Scientist: The target is a DUF3024 domain-containing protein from Desulfuromonas sp.: MDLEVPELVFRSAEKTIARFCLEPIIRSGQNYSLSMQPLPDGFEIGVLADGQNRSVVLARLLFSVELEQWTLHRPRSDERWSYVPEAGGYLDPGKLLRYIKEDPLNIFWV

The starting minibinder is: MEEYSLTGPDKDGEEVTYVFEVWEDGDDLEVLIYDEDETNVYWAIIRDDGDVYEVLLNIDNRIKVFDAPKGDLEEVLKAILKVILNR

This is the structural model for those sequences.
Amino acid sequence: MDLEVPELVFRSAEKTIARFCLEPIIRSGQNYSLSMQPLPDGFEIGVLADGQNRSVVLARLLFSVELEQWTLHRPRSDERWSYVPEAGGYLDPGKLLRYIKEDPLNIFWV
Amino acid sequence: MEEYSLTGPDKDGEEVTYVFEVWEDGDDLEVLIYDEDETNVYWAIIRDDGDVYEVLLNIDNRIKVFDAPKGDLEEVLKAILKVILNR
């Protein structure tokens, strides 16, 4: 895979996101298992609800080389994505991961 | 890639171990840094600036820049660890 992100930035984020995905998430009595998949420009996080056979896409974290920031995106359809400006942009992905978990606008865990 | 494990005291005096993965990218060294349980992840670039190394350390969503003497890479990594543990 040809990376569109500097290797150091990509690999550091990979470790942070992988650590986040190790912990199951419980919402409204439902257990969710997280997964991650690399993209040329960042990472995609998938989610599998307990008792389901198929993961769905939860979020993308993308790195803008121009802005030198990670940004957060939510799915609109299988083919479309929306930037989430309220989550902010950061050199490290940790705050975006916290935003996903807290979901203050109730836009990820729908 | 070269890997180093370095240990030092945090602010409470507790010994903490960090792993440093080091590789070359052109004239720079790139350093991926994490504690043993991977709860804390940082990175650095070590640049040869002629007479010294220039270190760019990503910590707390910003880049901290400082110079280190050229010579033993492990001493540069110890200096980086000291910055991490005393932040």
């Amino acid at each position: 895979m040809d990376l569109e992100v500097p290797e150091l930035v990509f690999r550091s984020a990979e470790k942070t996101i992988a650590r986040f995905c190790l912990e199951p998430i419980i919402r409204s009595g439902q257990n969710y298992s997280l997964s991650m998949q690399p993209l040329p420009d960042g990472f995609e996080i998938g989610v599998l609800a307990d008792g389901q056979n198929r993961s769905v896409v939860l979020a993308r974290l993308l790195f803008s080389v121009e802005l030198e920031q990670w940004t957060l995106h939510r799915p609109r359809s299988d083919e479309r994505w929306s930037y989430v400006p309220e989550a902010g942009g950061y050199l490290d992905p940790g705050k975006l991961l916290r935003y996903i978990k807290e979901d203050p606008l109730n836009i990820f865990w729908v | 890639m070269e890997e180093y494990s370095l240990t030092g005291p945090d602010k409470d005096g507790e010994e903490v171990t960090y792993v440093f993965e080091v590789w070359e990218d052109g004239d720079d060294l790139e350093v991926l840094i994490y504690d043993e349980d991977e709860t804390n992840v940082y990175w650095a670039i070590i640049r040869d600036d002629g007479d010294v190394y220039e270190v760019l350390l990503n910590i707390d969503n910003r880049i901290k820049v400082f110079d280190a003497p050229k010579g033993d890479l492990e001493e540069v990594l110890k200096a980086i660890l000291k910055v991490i543990l005393n932040r």

All structures and changes in binding here are computed predictions, not laboratory measurements. What does D25E/N58A do to the binder?

Colleague: Predicted affinity decreases sharply, so the start remains the incumbent. Binder D25, on strand 2, has no steady contact, and N58, on strand 5, only grazes target L91 and D92. Such light contacts don't explain why the variant cannot be placed reliably.

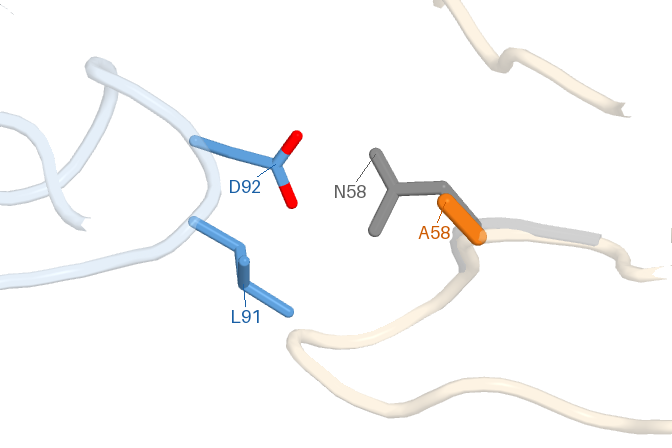
N58A overlaid on the earlier pose near target L91 and D92, with the old side chain gray, the new one orange and target residues blue. These views use one predicted model apiece and draw its polar contacts as dashes; the text follows the consensus of the predictions, so the two can differ.

Scientist: What about D25E/E38N?

Colleague: It is predicted to be tolerated, without displacing the incumbent. Binder loop residue 38 trades a salt bridge with target K15 for packing against target R19, while binder E25 approaches the like-charged target E7. D25E evidently isn't always damaging.

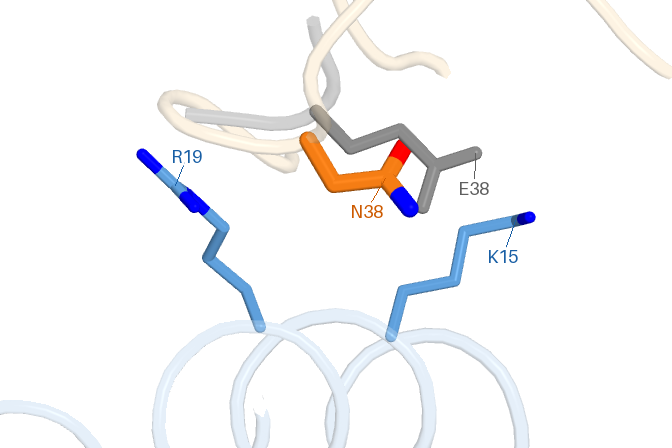
E38N beside target K15 and R19.

Scientist: And E3I/P9V/T39S?

Colleague: Predicted affinity is about unchanged, and the swaps aren't kept. Binder positions 3 and 9, on strand 1, make no lasting contact either way. Loop residue 39 still brushes target R19, and binder W43 adds packing with target S12.

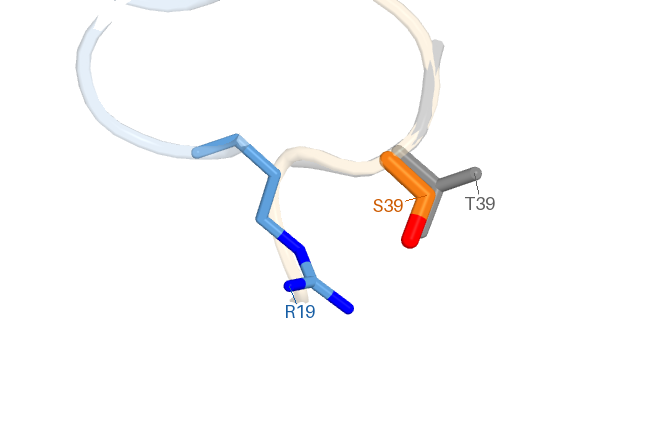
T39S near target R19.

Scientist: How does E14N/T39S fare?

Colleague: It is an equally good predicted binder, so the incumbent stays. Binder position 14, on strand 2, remains out of steady contact. Binder S39 now hydrogen-bonds to target R19, a natural role for a hydroxyl, but with no evident benefit.

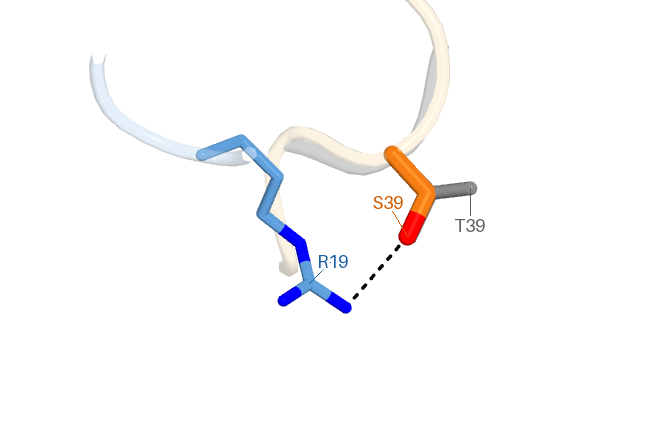
T39S alongside target R19.

Scientist: What happens with E38N/N58A?

Colleague: Predicted affinity increases, making this the incumbent. Binder N38 rests against target K15 in place of the salt bridge, and A58 skims target L91 but no longer D92. The contacts offer no clear cause. Neither swap helped when paired with D25E, so their effects appear to depend on context.

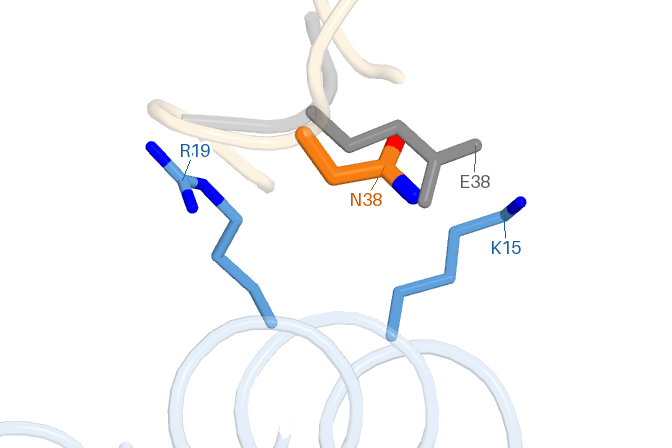
E38N with target K15 and R19.

Scientist: From there, what does E21D/Y34M/W43R/A58F do?

Colleague: It brings a large predicted loss and is dropped. In the incumbent, binder E21 forms a salt bridge with target R11, Y34 lies against target K15, and W43, on strand 4, covers target L8 and V9. The variant has no dependable placement. Charged arginine may suit that hydrophobic patch poorly, though any of the swaps could contribute.

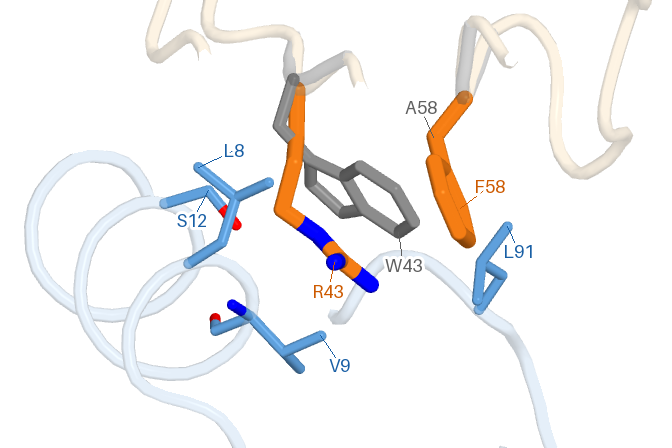
W43R/A58F overlaid on the earlier pose, with target L8, V9, S12 and L91.

Scientist: How about E30A/D35T/Y42H/R62I?

Colleague: This is a better predicted binder and becomes the incumbent. On binder strand 3, A30 keeps the contact with target L8 while removing a negative charge near target E7, and binder W23 gains packing with E7. Binder positions 35 and 42 have no steady contact, and 62 still grazes target L91. Reduced repulsion is plausible, but this round doesn't isolate it.

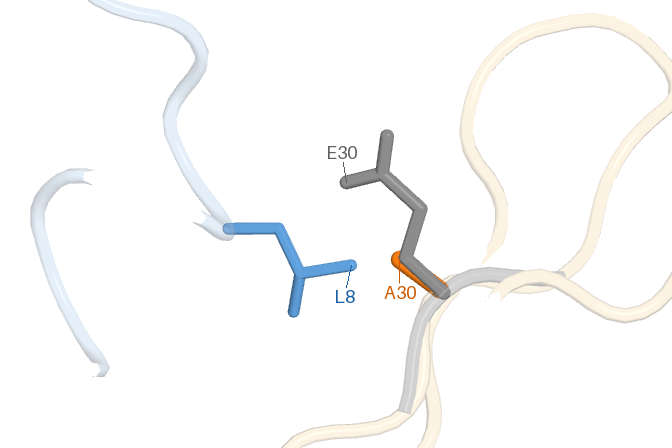
E30A beside target L8.

Scientist: And D25E/T39S/N40D?

Colleague: The set is predicted to be advantageous and is carried forward. Binder S39 settles against target R19, which threonine only brushed, and the longer E25 just reaches target E7 and L8. Binder loop residue 40 makes no steady contact, though its new negative charge might complement the target's basic K15 and R19 from a distance. No single swap can take the credit.

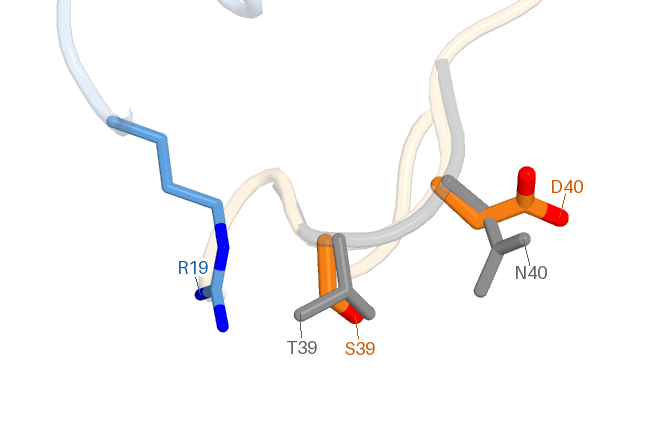
T39S/N40D near target R19.

Scientist: What comes of W43H/A44E?

Colleague: By the model, it is far less likely to bind, and the incumbent stands. Both sites are on binder strand 4, where W43 covers target L8 and V9 and A44 lightly touches L8. No reliable complex emerges. Histidine offers less nonpolar surface and glutamate adds charge near a leucine, so either might spoil the fit.

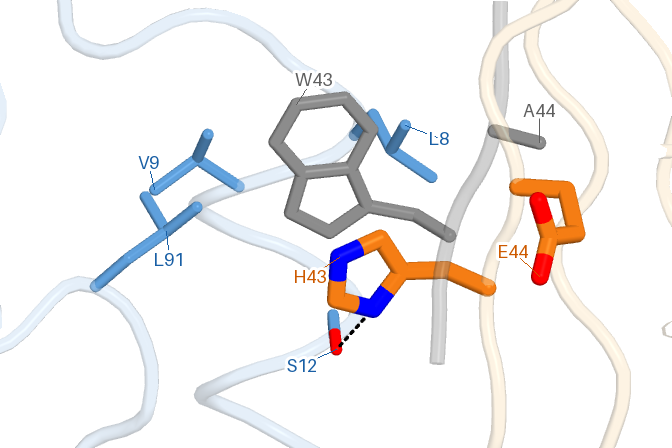
W43H/A44E with target L8, V9, S12 and L91.

Scientist: What about S39E/W43I/A44L?

Colleague: Predicted affinity falls steeply, so none is kept. Binder S39 packed against target R19 and W43 against target L8 and V9, but the variant's contacts are uncertain. Isoleucine and leucine are both hydrophobic, which suggests shape matters too, although the loop swap could also be responsible.

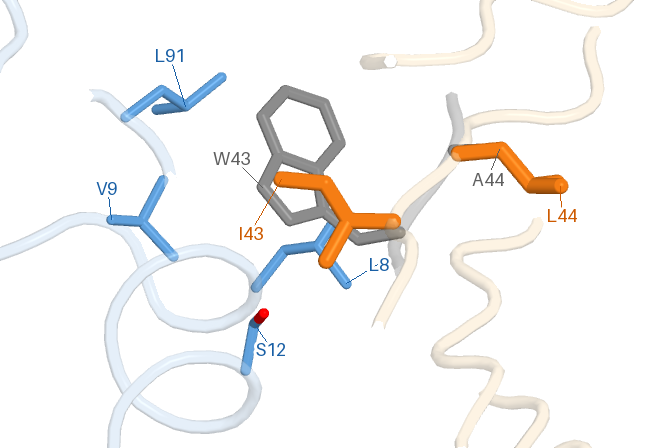
W43I/A44L with target L8, V9, S12 and L91.

Scientist: And V41F/W43I/A44Q/I62M?

Colleague: That is a much poorer predicted binder, leaving the incumbent in place. Binder V41, on strand 4, fits against target S12 and K15. Phenylalanine might crowd that helix just as the W43 ring is lost from target L8 and V9, but the variant gives no trustworthy arrangement to inspect.

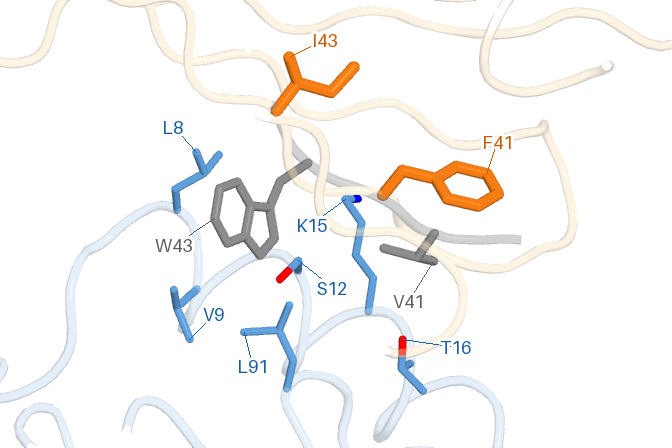
V41F/W43I overlaid on the earlier pose, with target L8, V9, S12, K15, T16 and L91.

Scientist: How does W23D/L32Q turn out?

Colleague: It is predicted to be severely damaging and is set aside. Binder W23, on strand 2, spans target E7, L8 and R11, while L32, on strand 3, meets target R11, S12 and K15. The variant finds no convincing position. Arginine and lysine have long carbon stems that nonpolar groups can lean on, and polar replacements probably sacrifice that packing.

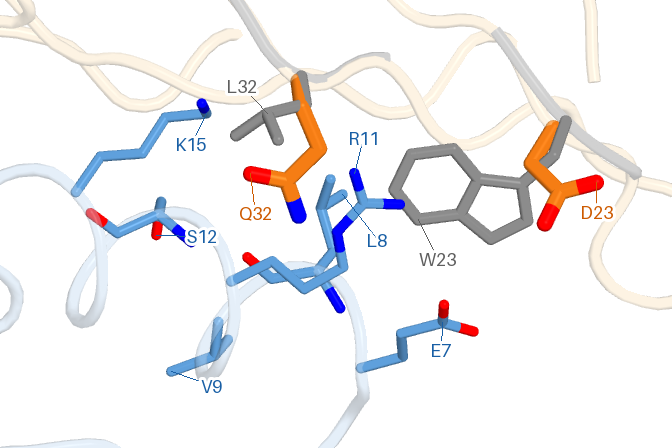
W23D/L32Q overlaid on the earlier pose, with target E7, L8, V9, R11, S12 and K15.

Scientist: What does E21S/E25R/I62M give?

Colleague: A predicted loss, so the incumbent holds. Binder position 21, on strand 2, gives up its salt bridge with target R11, and N38 loses contact with target R19. Binder R25 now meets target E4, W43 reaches target V5, and M62 still skims target L91. The lost contacts may outweigh the new ones.

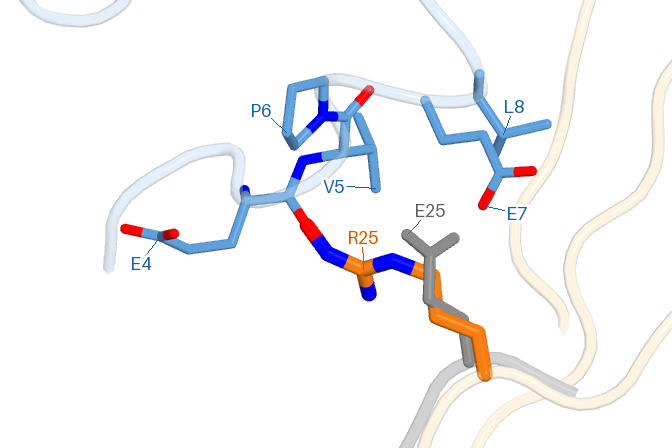
E25R near target E4, V5, P6, E7 and L8.

Scientist: And W23E/D37N/I62L?

Colleague: Predicted affinity decreases greatly, and the swaps are discarded. Binder loop residue D37 holds target R19 through a salt bridge and a backbone hydrogen bond, and asparagine lacks the charge for that bridge. W23E replaces a broad ring with an acid near target E7. Either could explain why the variant has no clear binding position.

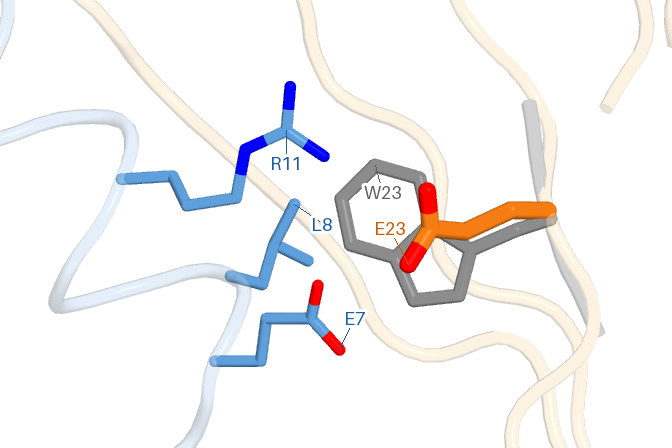
W23E overlaid on the earlier pose, with target E7, L8 and R11.

Scientist: What about Y34L/N38K/A58L/I62V?

Colleague: The model makes it much less likely to bind, so nothing is adopted. Binder Y34, on strand 3, leans on target K15, and N38 meets target K15 and R19, where lysine could be repelled. Binder positions 58 and 62 only graze target L91. With the variant's placement unresolved, the cause stays uncertain.

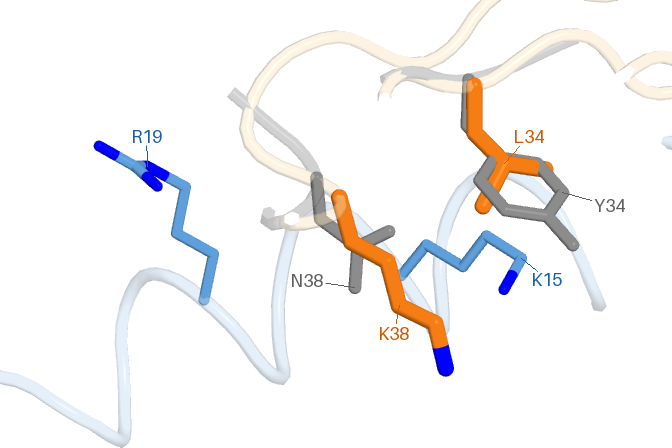
Y34L/N38K overlaid on the earlier pose, with target K15 and R19.

Scientist: How does A30K/L32V/A44P do?

Colleague: The predicted loss is large, and the incumbent remains. Binder A30 sits against target L8, where lysine adds bulk and charge. Valine shortens binder L32's reach toward target R11, S12 and K15, and proline may distort strand 4. No credible complex is available to separate these possibilities.

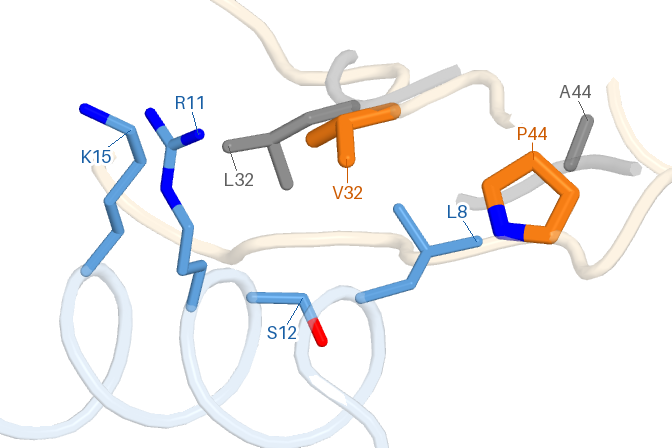
L32V/A44P overlaid on the earlier pose, with target L8, R11, S12 and K15.

Scientist: And E25D/A30E?

Colleague: These reversions are predicted to be tolerated, but aren't kept. Binder D25 withdraws from the target, I45 loses contact with target L8, and E30 packs against L8 with its charge near target E7 again. That weakens the idea that relieving repulsion drove the earlier predicted gain.

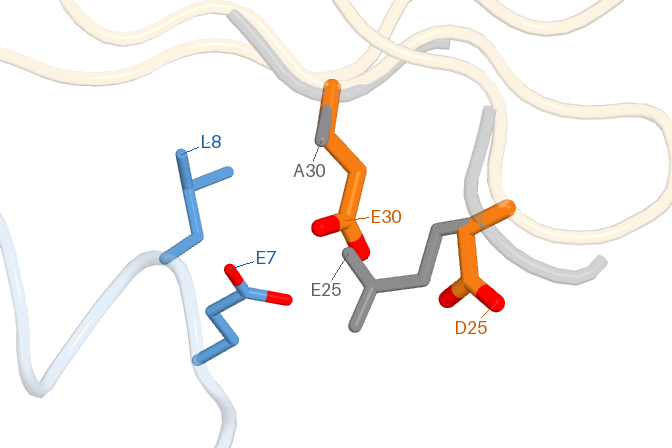
E25D/A30E beside target E7 and L8.

Scientist: Which design is best overall?

Colleague: The incumbent combining E38N/N58A, E30A/D35T/Y42H/R62I and D25E/T39S/N40D. It is a far better predicted binder than the start, with a confidently modelled interface: MEEYSLTGPDKDGEEVTYVFEVWEEGDDLAVLIYTEDNSDVHWAIIRDDGDVYEVLLAIDNIIKVFDAPKGDLEEVLKAILKVILNR

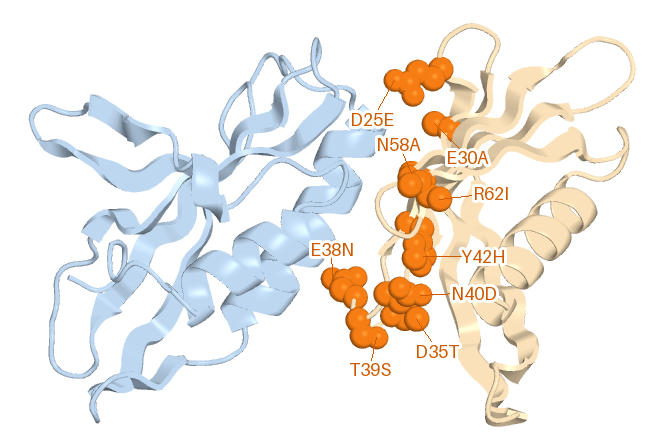
The whole final complex, with the target pale blue, the binder pale orange and side chains that differ from the start as orange spheres.

Scientist: So what does this target want from a binder?

Colleague: The predictions favor a sheet presenting aromatic and aliphatic side chains to the target's helix. Binder W23 and W43 supply broad rings around target L8, helped by A30 and I45, while binder L32, Y34 and V41 cover target R11, S12 and K15 between them.

They also favor acids at binder 21 and 37, pairing with target R11 and R19 respectively, and accommodate small polar residues at 38 and 39. Beyond that helix, binder N61 packs against target Y90 and hydrogen-bonds to the backbone of L91 and D92, while binder I63 rests on L91.

The predictions argue against replacing either tryptophan, making binder L32 shorter or polar, removing those acids, putting lysine at 38, or placing larger residues or proline at 44. Each warning comes from combined swaps, so the individual costs remain inferred.